Biochemist: The site on this Nocardioidaceae carrier domain-containing protein mixes greasy side chains with acidic ones. How does an antibody Fv cover the hydrophobic surface without leaving carboxylates stripped of water and unpaired?

The target sequence is: MTIDTTEATLDRVGEAITDVIGPDHSAGTLTADTLLFGSLPELDSLALVELITVLEDRFGFEMDEDDINAEVFESVGSLAEYVGAQLG

The starting Fv is: VH: EVQLVESGGGLVQPGGSLRLSCAASGFTLRLYVMHWVRQAPGKGLEWVASILPALGLLSYADSVKGRFTISADTSKNTAYLQMNSLRAEDTAVYYCARSEYERGGRKYFLYWGQGTLVTVSS VL: DIQMTQSPSSLSASVGDRVTITCRASQSIGNYLAWYQQKPGKAPKLLIYSATTLQSGVPSRFSGSRSGTDFTLTISSLQPEDFATYYCQQDYGLPLTFGQGTKVEIK

A model of the two together, with the target as the first chain:
């Protein structure tokens, strides 16, 4: 299995986001720079908690309570970087 | 044991203000989406506001936007609802409730407080 | 906003009756639907979550079902303690919305 862990992780995190908020979300194509709090109004507080559960299940980690913070959840990219570090 | 205890209700004149408190015990409030849900006398349930304290994410019903502010003090494990510019139609029992987090992202309300009555009347 | 249309508004029934309450969502919400029972002066009590899953401690005479955007709460044999008001609630997203309620009364 060949890994470009940054790009593969970004794609898989984007897929998880899309699965939670639906394919018709207002942000268009998700990129590393897409802001979770501003560009994705469909990702409200309830959807965000669901996203954490989906990520933990798909990537096989448990998110530390202290890591649930604004820095980790700033953008698709920052979230993907965090997830990649948990695999690591 | 999870418990939610509301306080701060009372009689207030139109245009007045009240602050409701929801003291939580048995869990870390910071990590849960907390809600205020109200019920006018003889009427149904209406969601008012939600907060996820860990991320500072706030949401409000249109009927209260600009007048109510939800907040939390995680050091006191307490959520708040600051209600300003109160109107007669805000008269209700106000409940706080916690969304449940399980695998699958469940958002139902298992735990409710017993409610605090707010009466807006001249 | 997701509208939840609940029917009937009220019904009268006798102990032992089968009672059916319906709730329709204005859009697809998957299984993100909960049912609550509320007695006068009390907070709502969760009966069913995820449309069909019975909450721990709730009697098995309560059941939930889904067909598309139509959801049903059924009480198979009504008991004296079941006379209450019942609400559905979508938990798909904010704003959270409730049905207008169904009052179940003694005939």
């Amino acid at each position: 299995m060949t890994i470009d862990t940054t790009e593969a992780t970004l794609d898989r995190v984007g897929e998880a986001i899309t699965d939670v908020i639906g394919p018709d979300h207002s942000a268009g194509t998700l990129t590393a720079d897409t802001l979770l709090f501003g560009s994705l109004p469909e990702l409200d507080s309830l959807a965000l908690v669901e996203l954490i559960t989906v990520l933990e299940d798909r990537f096989g980690f448990e998110m530390d309570e202290d890591d649930i913070n604004a820095e980790v959840f700033e953008s698709v990219g920052s979230l993907a970087e965090y997830v990649g570090a948990q695999l690591g | 044991e999870v418990q939610l205890v509301e306080s701060g209700g009372g009689l207030v004149q139109p245009g007045g203000s009240l602050r409701l408190s929801c003291a939580a015990s048995g869990f870390t409030l910071r990590l849960y989406v907390m809600h205020w849900v109200r019920q006018a006398p003889g009427k149904g349930l209406e969601w008012v506001a939600s907060i996820l304290p860990a991320l500072g994410l706030l949401s409000y019903a249109d009927s209260v936007k600009g007048r109510f502010t939800i907040s939390a003090d995680t050091s006191k494990n307490t959520a708040y609802l600051q209600m300003n510019s109160l109107r007669a139609e805000d008269t209700a029992v106000y409940y706080c409730a916690r969304s449940e987090y399980e695998r699958g992202g469940r958002k139902y309300f298992l735990y409710w407080g017993q409610g605090t009555l707010v009466t807006v009347s001249s | 906003d997701i509208q939840m249309t609940q029917s009937p508004s009220s019904l009268s029934a006798s102990v032992g009756d089968r009672v059916t309450i319906t709730c329709r969502a204005s859009q697809s919400i998957g299984n993100y639907l909960a049912w609550y029972q509320q007695k006068p002066g009390k907070a709502p009590k969760l009966l069913i979550y995820s449309a069909t899953t019975l909450q721990s401690g709730v009697p098995s005479r309560f059941s939930g079902s889904r067909s598309g955007t139509d959801f049903t709460l059924t009480i198979s044999s009504l008991q004296p303690e079941d006379f209450a008001t019942y609400y559905c609630q979508q938990d798909y997203g904010l704003p959270l919305t409730f049905g207008q309620g169904t009052k179940v009364e003694i005939k």

Structural biologist: All structures here are models, and the effects on binding are predicted from them, not measured. Numbering runs sequentially along each chain. H: and L: mark the binder's heavy and light chains, and residues without a prefix are the target's. Each variant is compared with the parent, the best design so far.

Biochemist: What does H:L55V in CDR-H2 do?

Structural biologist: Predicted affinity is essentially unchanged, so the parent stays. Leucine lies against F37, L48, I68, N69 and F73. The shorter valine loses F73 but keeps the rest, while H:A54 settles against I68 and H:L57 against D44 and L48. Those neighbors may make up the difference.

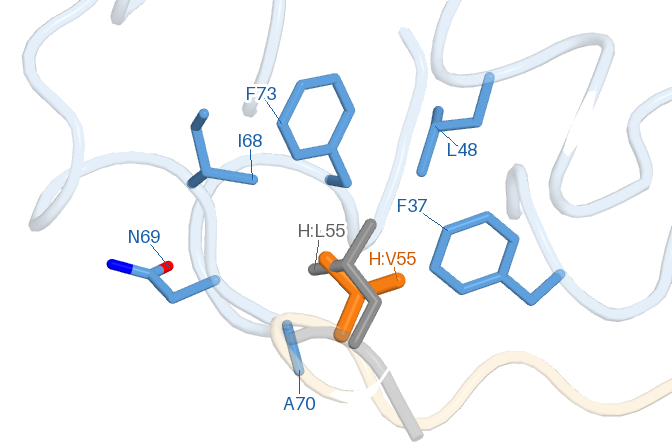
H:L55V near F37, L48, I68, N69 and F73, with the old side chain gray, the new one orange and target residues blue. The close-ups each come from a single predicted structure, whose polar contacts are dashed; the text follows the consensus of the predictions, so the two can differ.

Biochemist: And H:A54G, next door?

Structural biologist: Predicted affinity is much lower. Alanine only grazes I68 and N69, yet with glycine there is no reliable binding pose. Such light contact hardly explains the drop; glycine may make the loop too flexible.

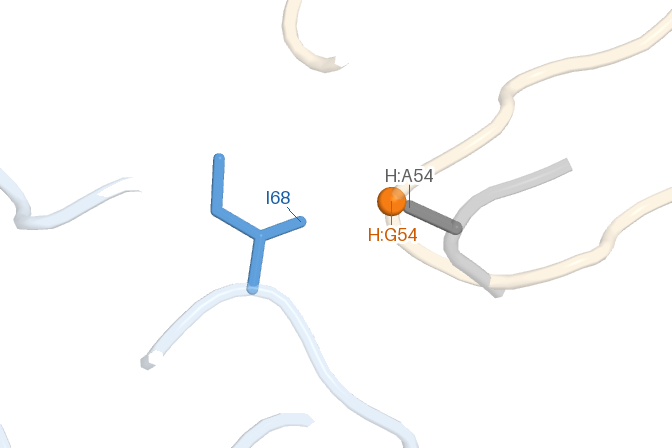
H:A54G beside I68.

Biochemist: What about H:L52Q with H:G105I?

Structural biologist: That pair has far lower predicted affinity. H:L52 rests on S45, while H:G105 in CDR-H3 has no lasting contact, and the variant cannot be placed with confidence. A polar amide may suit the first position poorly, or a branched side chain may strain CDR-H3, but the effects cannot be separated.

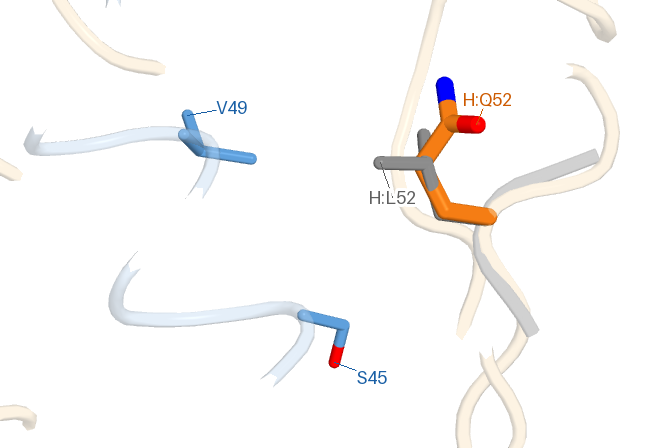
H:L52Q with S45 and V49.

Biochemist: How does H:L31F fare together with H:Y101M?

Structural biologist: Predicted affinity falls sharply. In the parent, H:L31 in CDR-H1 leans on E65 and H:Y101 in CDR-H3 covers V49. The variant has no dependable pose. Adding a bulky ring beside an acid could hurt, as could removing one from a hydrophobic surface.

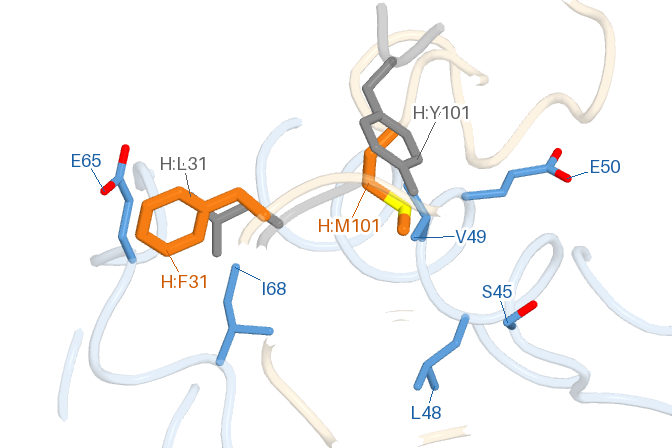
H:L31F and H:Y101M, overlaid on the parent's pose, near V49, E50, E65 and I68.

Biochemist: What happens with H:R30L alone?

Structural biologist: The result is much lower predicted affinity. This CDR-H1 arginine hydrogen-bonds to the backbone of E65 and I68. Leucine's side chain has no donors, and the pose becomes uncertain, which suggests that those bonds anchor the loop.

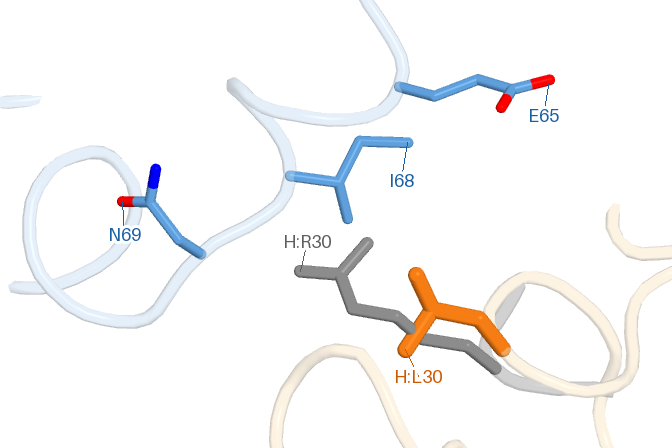
H:R30L, overlaid on the parent's pose, with E65, I68 and N69.

Biochemist: And the charge reversal H:K107E in CDR-H3?

Structural biologist: Predicted affinity is far lower, with no convincing pose. Lysine lays its chain against L46 and forms a salt bridge with E50. Glutamate would bring like charges together, a plausible reason for the loss.

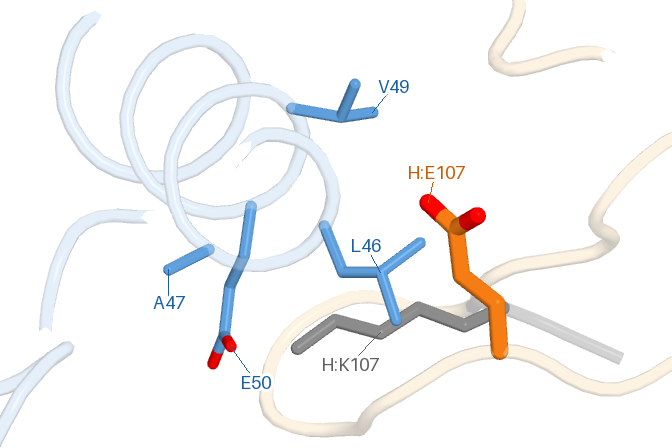
H:K107E near L46, A47, V49 and E50.

Biochemist: Suppose it is H:K107N, combined with H:R103G?

Structural biologist: Again predicted affinity drops steeply, and the model settles on no clear pose. Asparagine cannot form the lysine's salt bridge, and glycine has no side chain to replace the arginine's packing on T53. Losing two positive charges probably suits this acidic helix poorly, though I cannot apportion the effect.

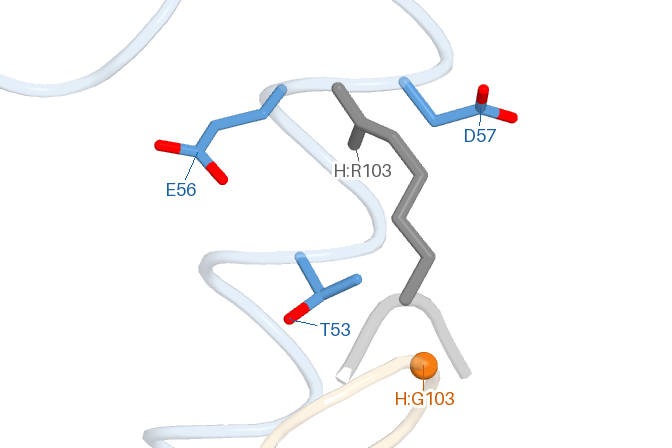
H:R103G, overlaid on the parent's pose, with T53, E56 and D57.

Biochemist: What does H:L31T give?

Structural biologist: Higher predicted affinity, and this variant becomes the parent. Leucine touches E65, whereas threonine touches both E65 and I68. H:L52 and H:L57 also gain packing on L48, although L:L94 loses its backbone hydrogen bond to D44. A small, partly polar side chain seems to fit better where an acid adjoins a hydrophobic residue.

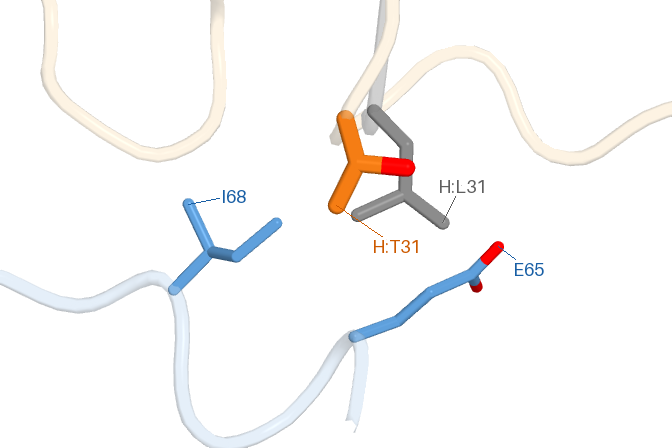
H:L31T with E65 and I68.

Biochemist: On that parent, how about H:Y101M with L:L94I?

Structural biologist: Predicted affinity is lower. Methionine contacts E65 instead of the tyrosine's partner, V49. In CDR-L3, isoleucine keeps L46 but trades D44 for A47, and H:L52 comes away from L48. Poorer cover of the helix's hydrophobic face may be the cost, but either substitution could be responsible.

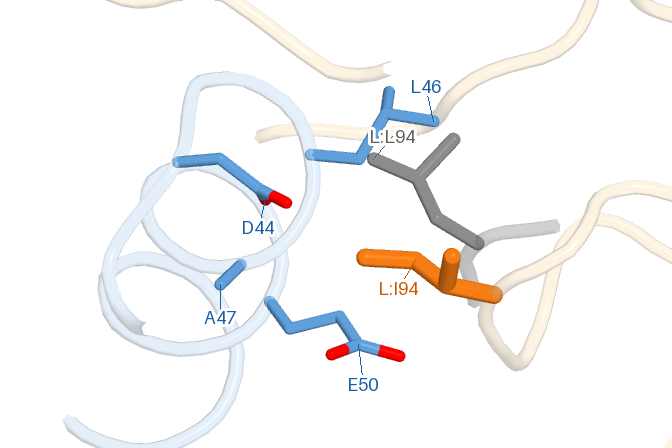
L:L94I, with the parent overlaid on the new pose, near D44, L46, A47 and E50.

Biochemist: And H:Y101L by itself?

Structural biologist: This lowers predicted affinity. Leucine still reaches V49, but H:L52 again loses L48. Hydrophobicity alone appears insufficient here; tyrosine's broad ring may help seat the neighboring loop.

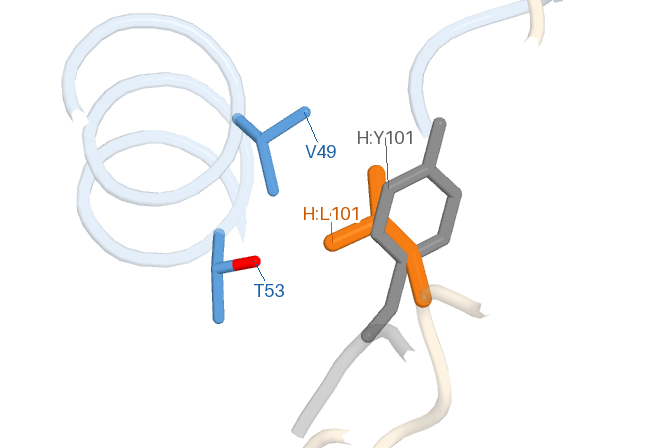
H:Y101L beside V49 and T53.

Biochemist: What comes of pairing H:R30L with H:L57R?

Structural biologist: Predicted affinity is much lower, and no trustworthy pose emerges. The arginine that bonds to the E65 and I68 backbone is gone, and a charge replaces the leucine lying on F37, S45 and L48. H:R30L causes a large drop on its own, so this says little about H:L57R.

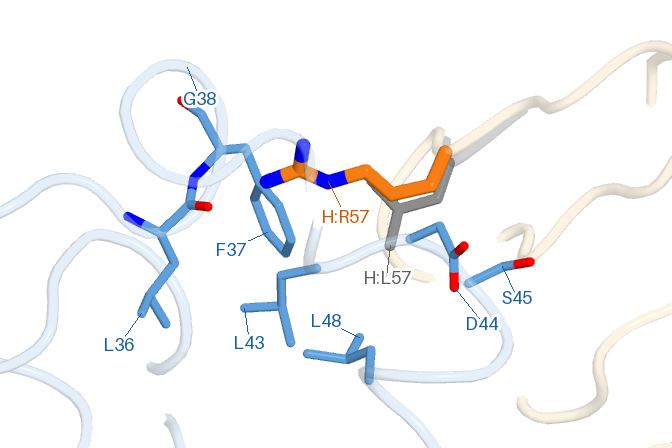
H:L57R, overlaid on the parent's pose, near F37, L43, D44, S45 and L48.

Biochemist: What about H:S50G, at the base of CDR-H2?

Structural biologist: Here predicted affinity is lower. Serine just brushes S45, and glycine makes no persistent contact, while H:R103 gains packing on D57. The contacts offer little explanation, though serine may help support the loop.

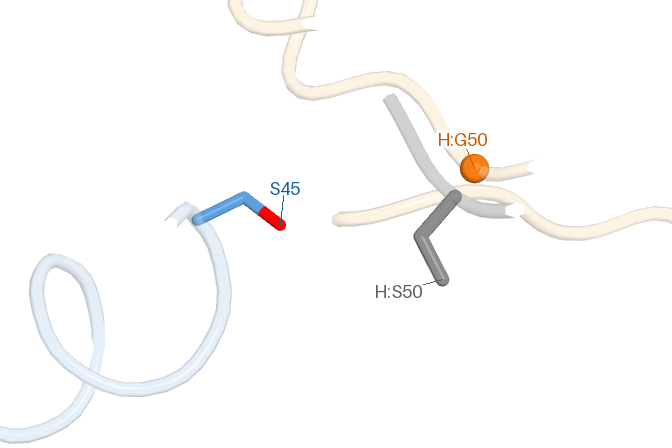
H:S50G near S45.

Biochemist: And H:S59R together with H:R106H?

Structural biologist: The variant shows far lower predicted affinity. H:S59 in CDR-H2 is only lightly in touch with D44, whereas H:R106 in CDR-H3 forms a salt bridge with E50 in this parent. Histidine is shorter and mostly neutral, so it would probably give up that bridge, and the new arginine might crowd D44. Without a reliable pose, both remain conjecture.

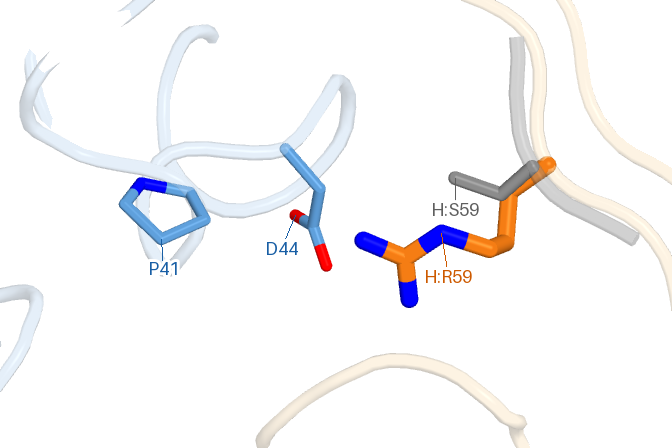
H:S59R with P41 and D44.

Biochemist: How do H:R30K and H:L57Y do?

Structural biologist: Predicted affinity is much lower, and the placement is unresolved. Lysine keeps the charge but lacks arginine's flat array of donors, which may be needed to reach the backbone at both E65 and I68. Tyrosine might instead fit badly where leucine meets F37, S45 and L48. Neither is tested alone.

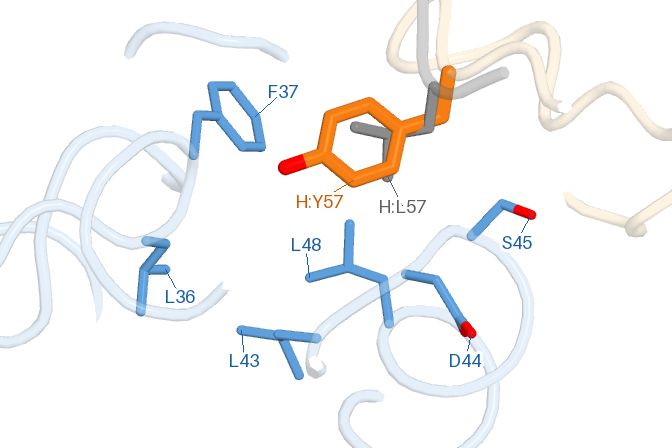
H:L57Y near F37, L43, D44, S45 and L48.

Biochemist: What about H:G56D with L:Y92R?

Structural biologist: Predicted affinity is higher, and both carry forward into the new parent. Position H:56 has no steady target contact as glycine or aspartate. At L:92 in CDR-L3, tyrosine has none either, but arginine forms a salt bridge with E50 and a hydrogen bond to the V20 backbone. That makes arginine the likelier contributor, although aspartate could act through the shape of CDR-H2.

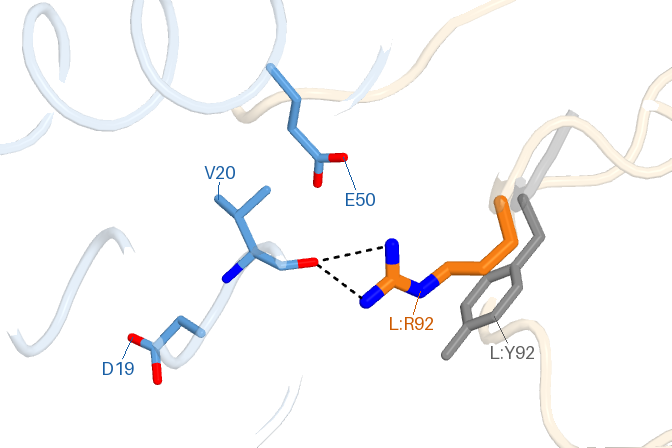
L:Y92R with D19, V20 and E50.

Biochemist: And H:L57W with H:S99N?

Structural biologist: Predicted affinity rises, so this becomes the parent. Tryptophan keeps leucine's contacts with F37, S45 and L48 and extends over L43 and D44. Position H:99 in CDR-H3 only skims L46, as serine or asparagine. Elsewhere, H:L52 gains packing on S45, H:G104 makes a backbone-to-backbone hydrogen bond with T53, and L:R92 bonds to the I21 backbone, while H:L55 loses F73. The broad indole plausibly covers this patch better, but its effect is not isolated from the asparagine's.

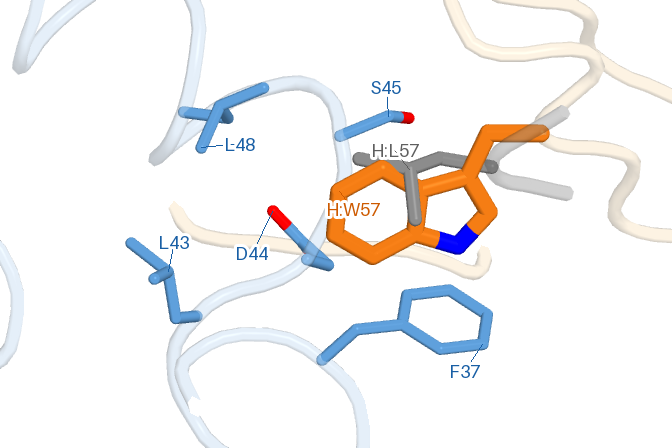
H:L57W with F37, L43, D44, S45 and L48.

Biochemist: Which design is best overall?

Structural biologist: That one, carrying H:L31T, H:G56D, H:L57W, H:S99N and L:Y92R. Its predicted affinity is much higher than the starting design's, and its interface is modelled with confidence.

Its sequence is: VH: EVQLVESGGGLVQPGGSLRLSCAASGFTLRTYVMHWVRQAPGKGLEWVASILPALDWLSYADSVKGRFTISADTSKNTAYLQMNSLRAEDTAVYYCARNEYERGGRKYFLYWGQGTLVTVSS VL: DIQMTQSPSSLSASVGDRVTITCRASQSIGNYLAWYQQKPGKAPKLLIYSATTLQSGVPSRFSGSRSGTDFTLTISSLQPEDFATYYCQQDRGLPLTFGQGTKVEIK

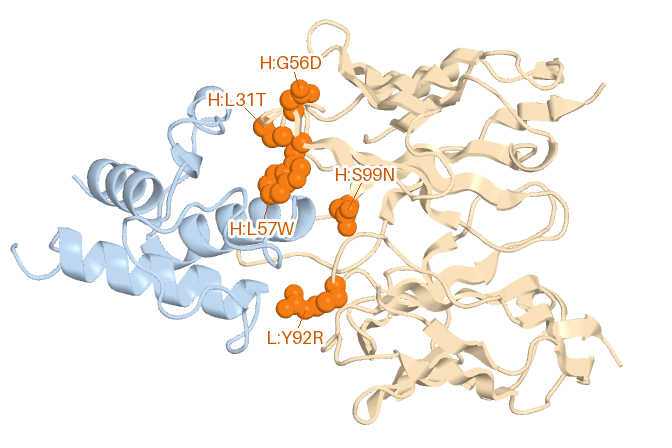
The final complex, with the target pale blue, the binder pale orange and side chains that differ from the start as orange spheres.

Biochemist: So what does this target want from a binder?

Structural biologist: The predictions favor hydrophobic cover bordered by positive charges and hydrogen-bond donors. CDR-H2 supplies much of the cover, with tryptophan at H:57 over F37, L43 and L48, leucine at H:52 on S45 and V49, and alanine at H:54 on I68. At H:55, leucine and valine do about equally well. H:V33 and L:L94 cover L46, and tyrosine at H:101 covers V49.

At one edge, the models favor arginine at H:30 for the E65 and I68 backbone, with a small threonine beside it. Along the acidic helix, H:R106 pairs with E50, L:Y32 hydrogen-bonds to it, and H:R103 pairs with D57. L:R92 reaches the V20 and I21 backbone, while H:G104 and H:G105 bond to T53 through their own backbones.

The predictions argue against leucine at H:30 or H:101, glycine at H:50 or H:54, and an acid at H:107, even though that lysine is not among the final model's main contacts. More generally, they disfavor stripping positive charge from CDR-H3, since every variant that does so has much lower predicted affinity.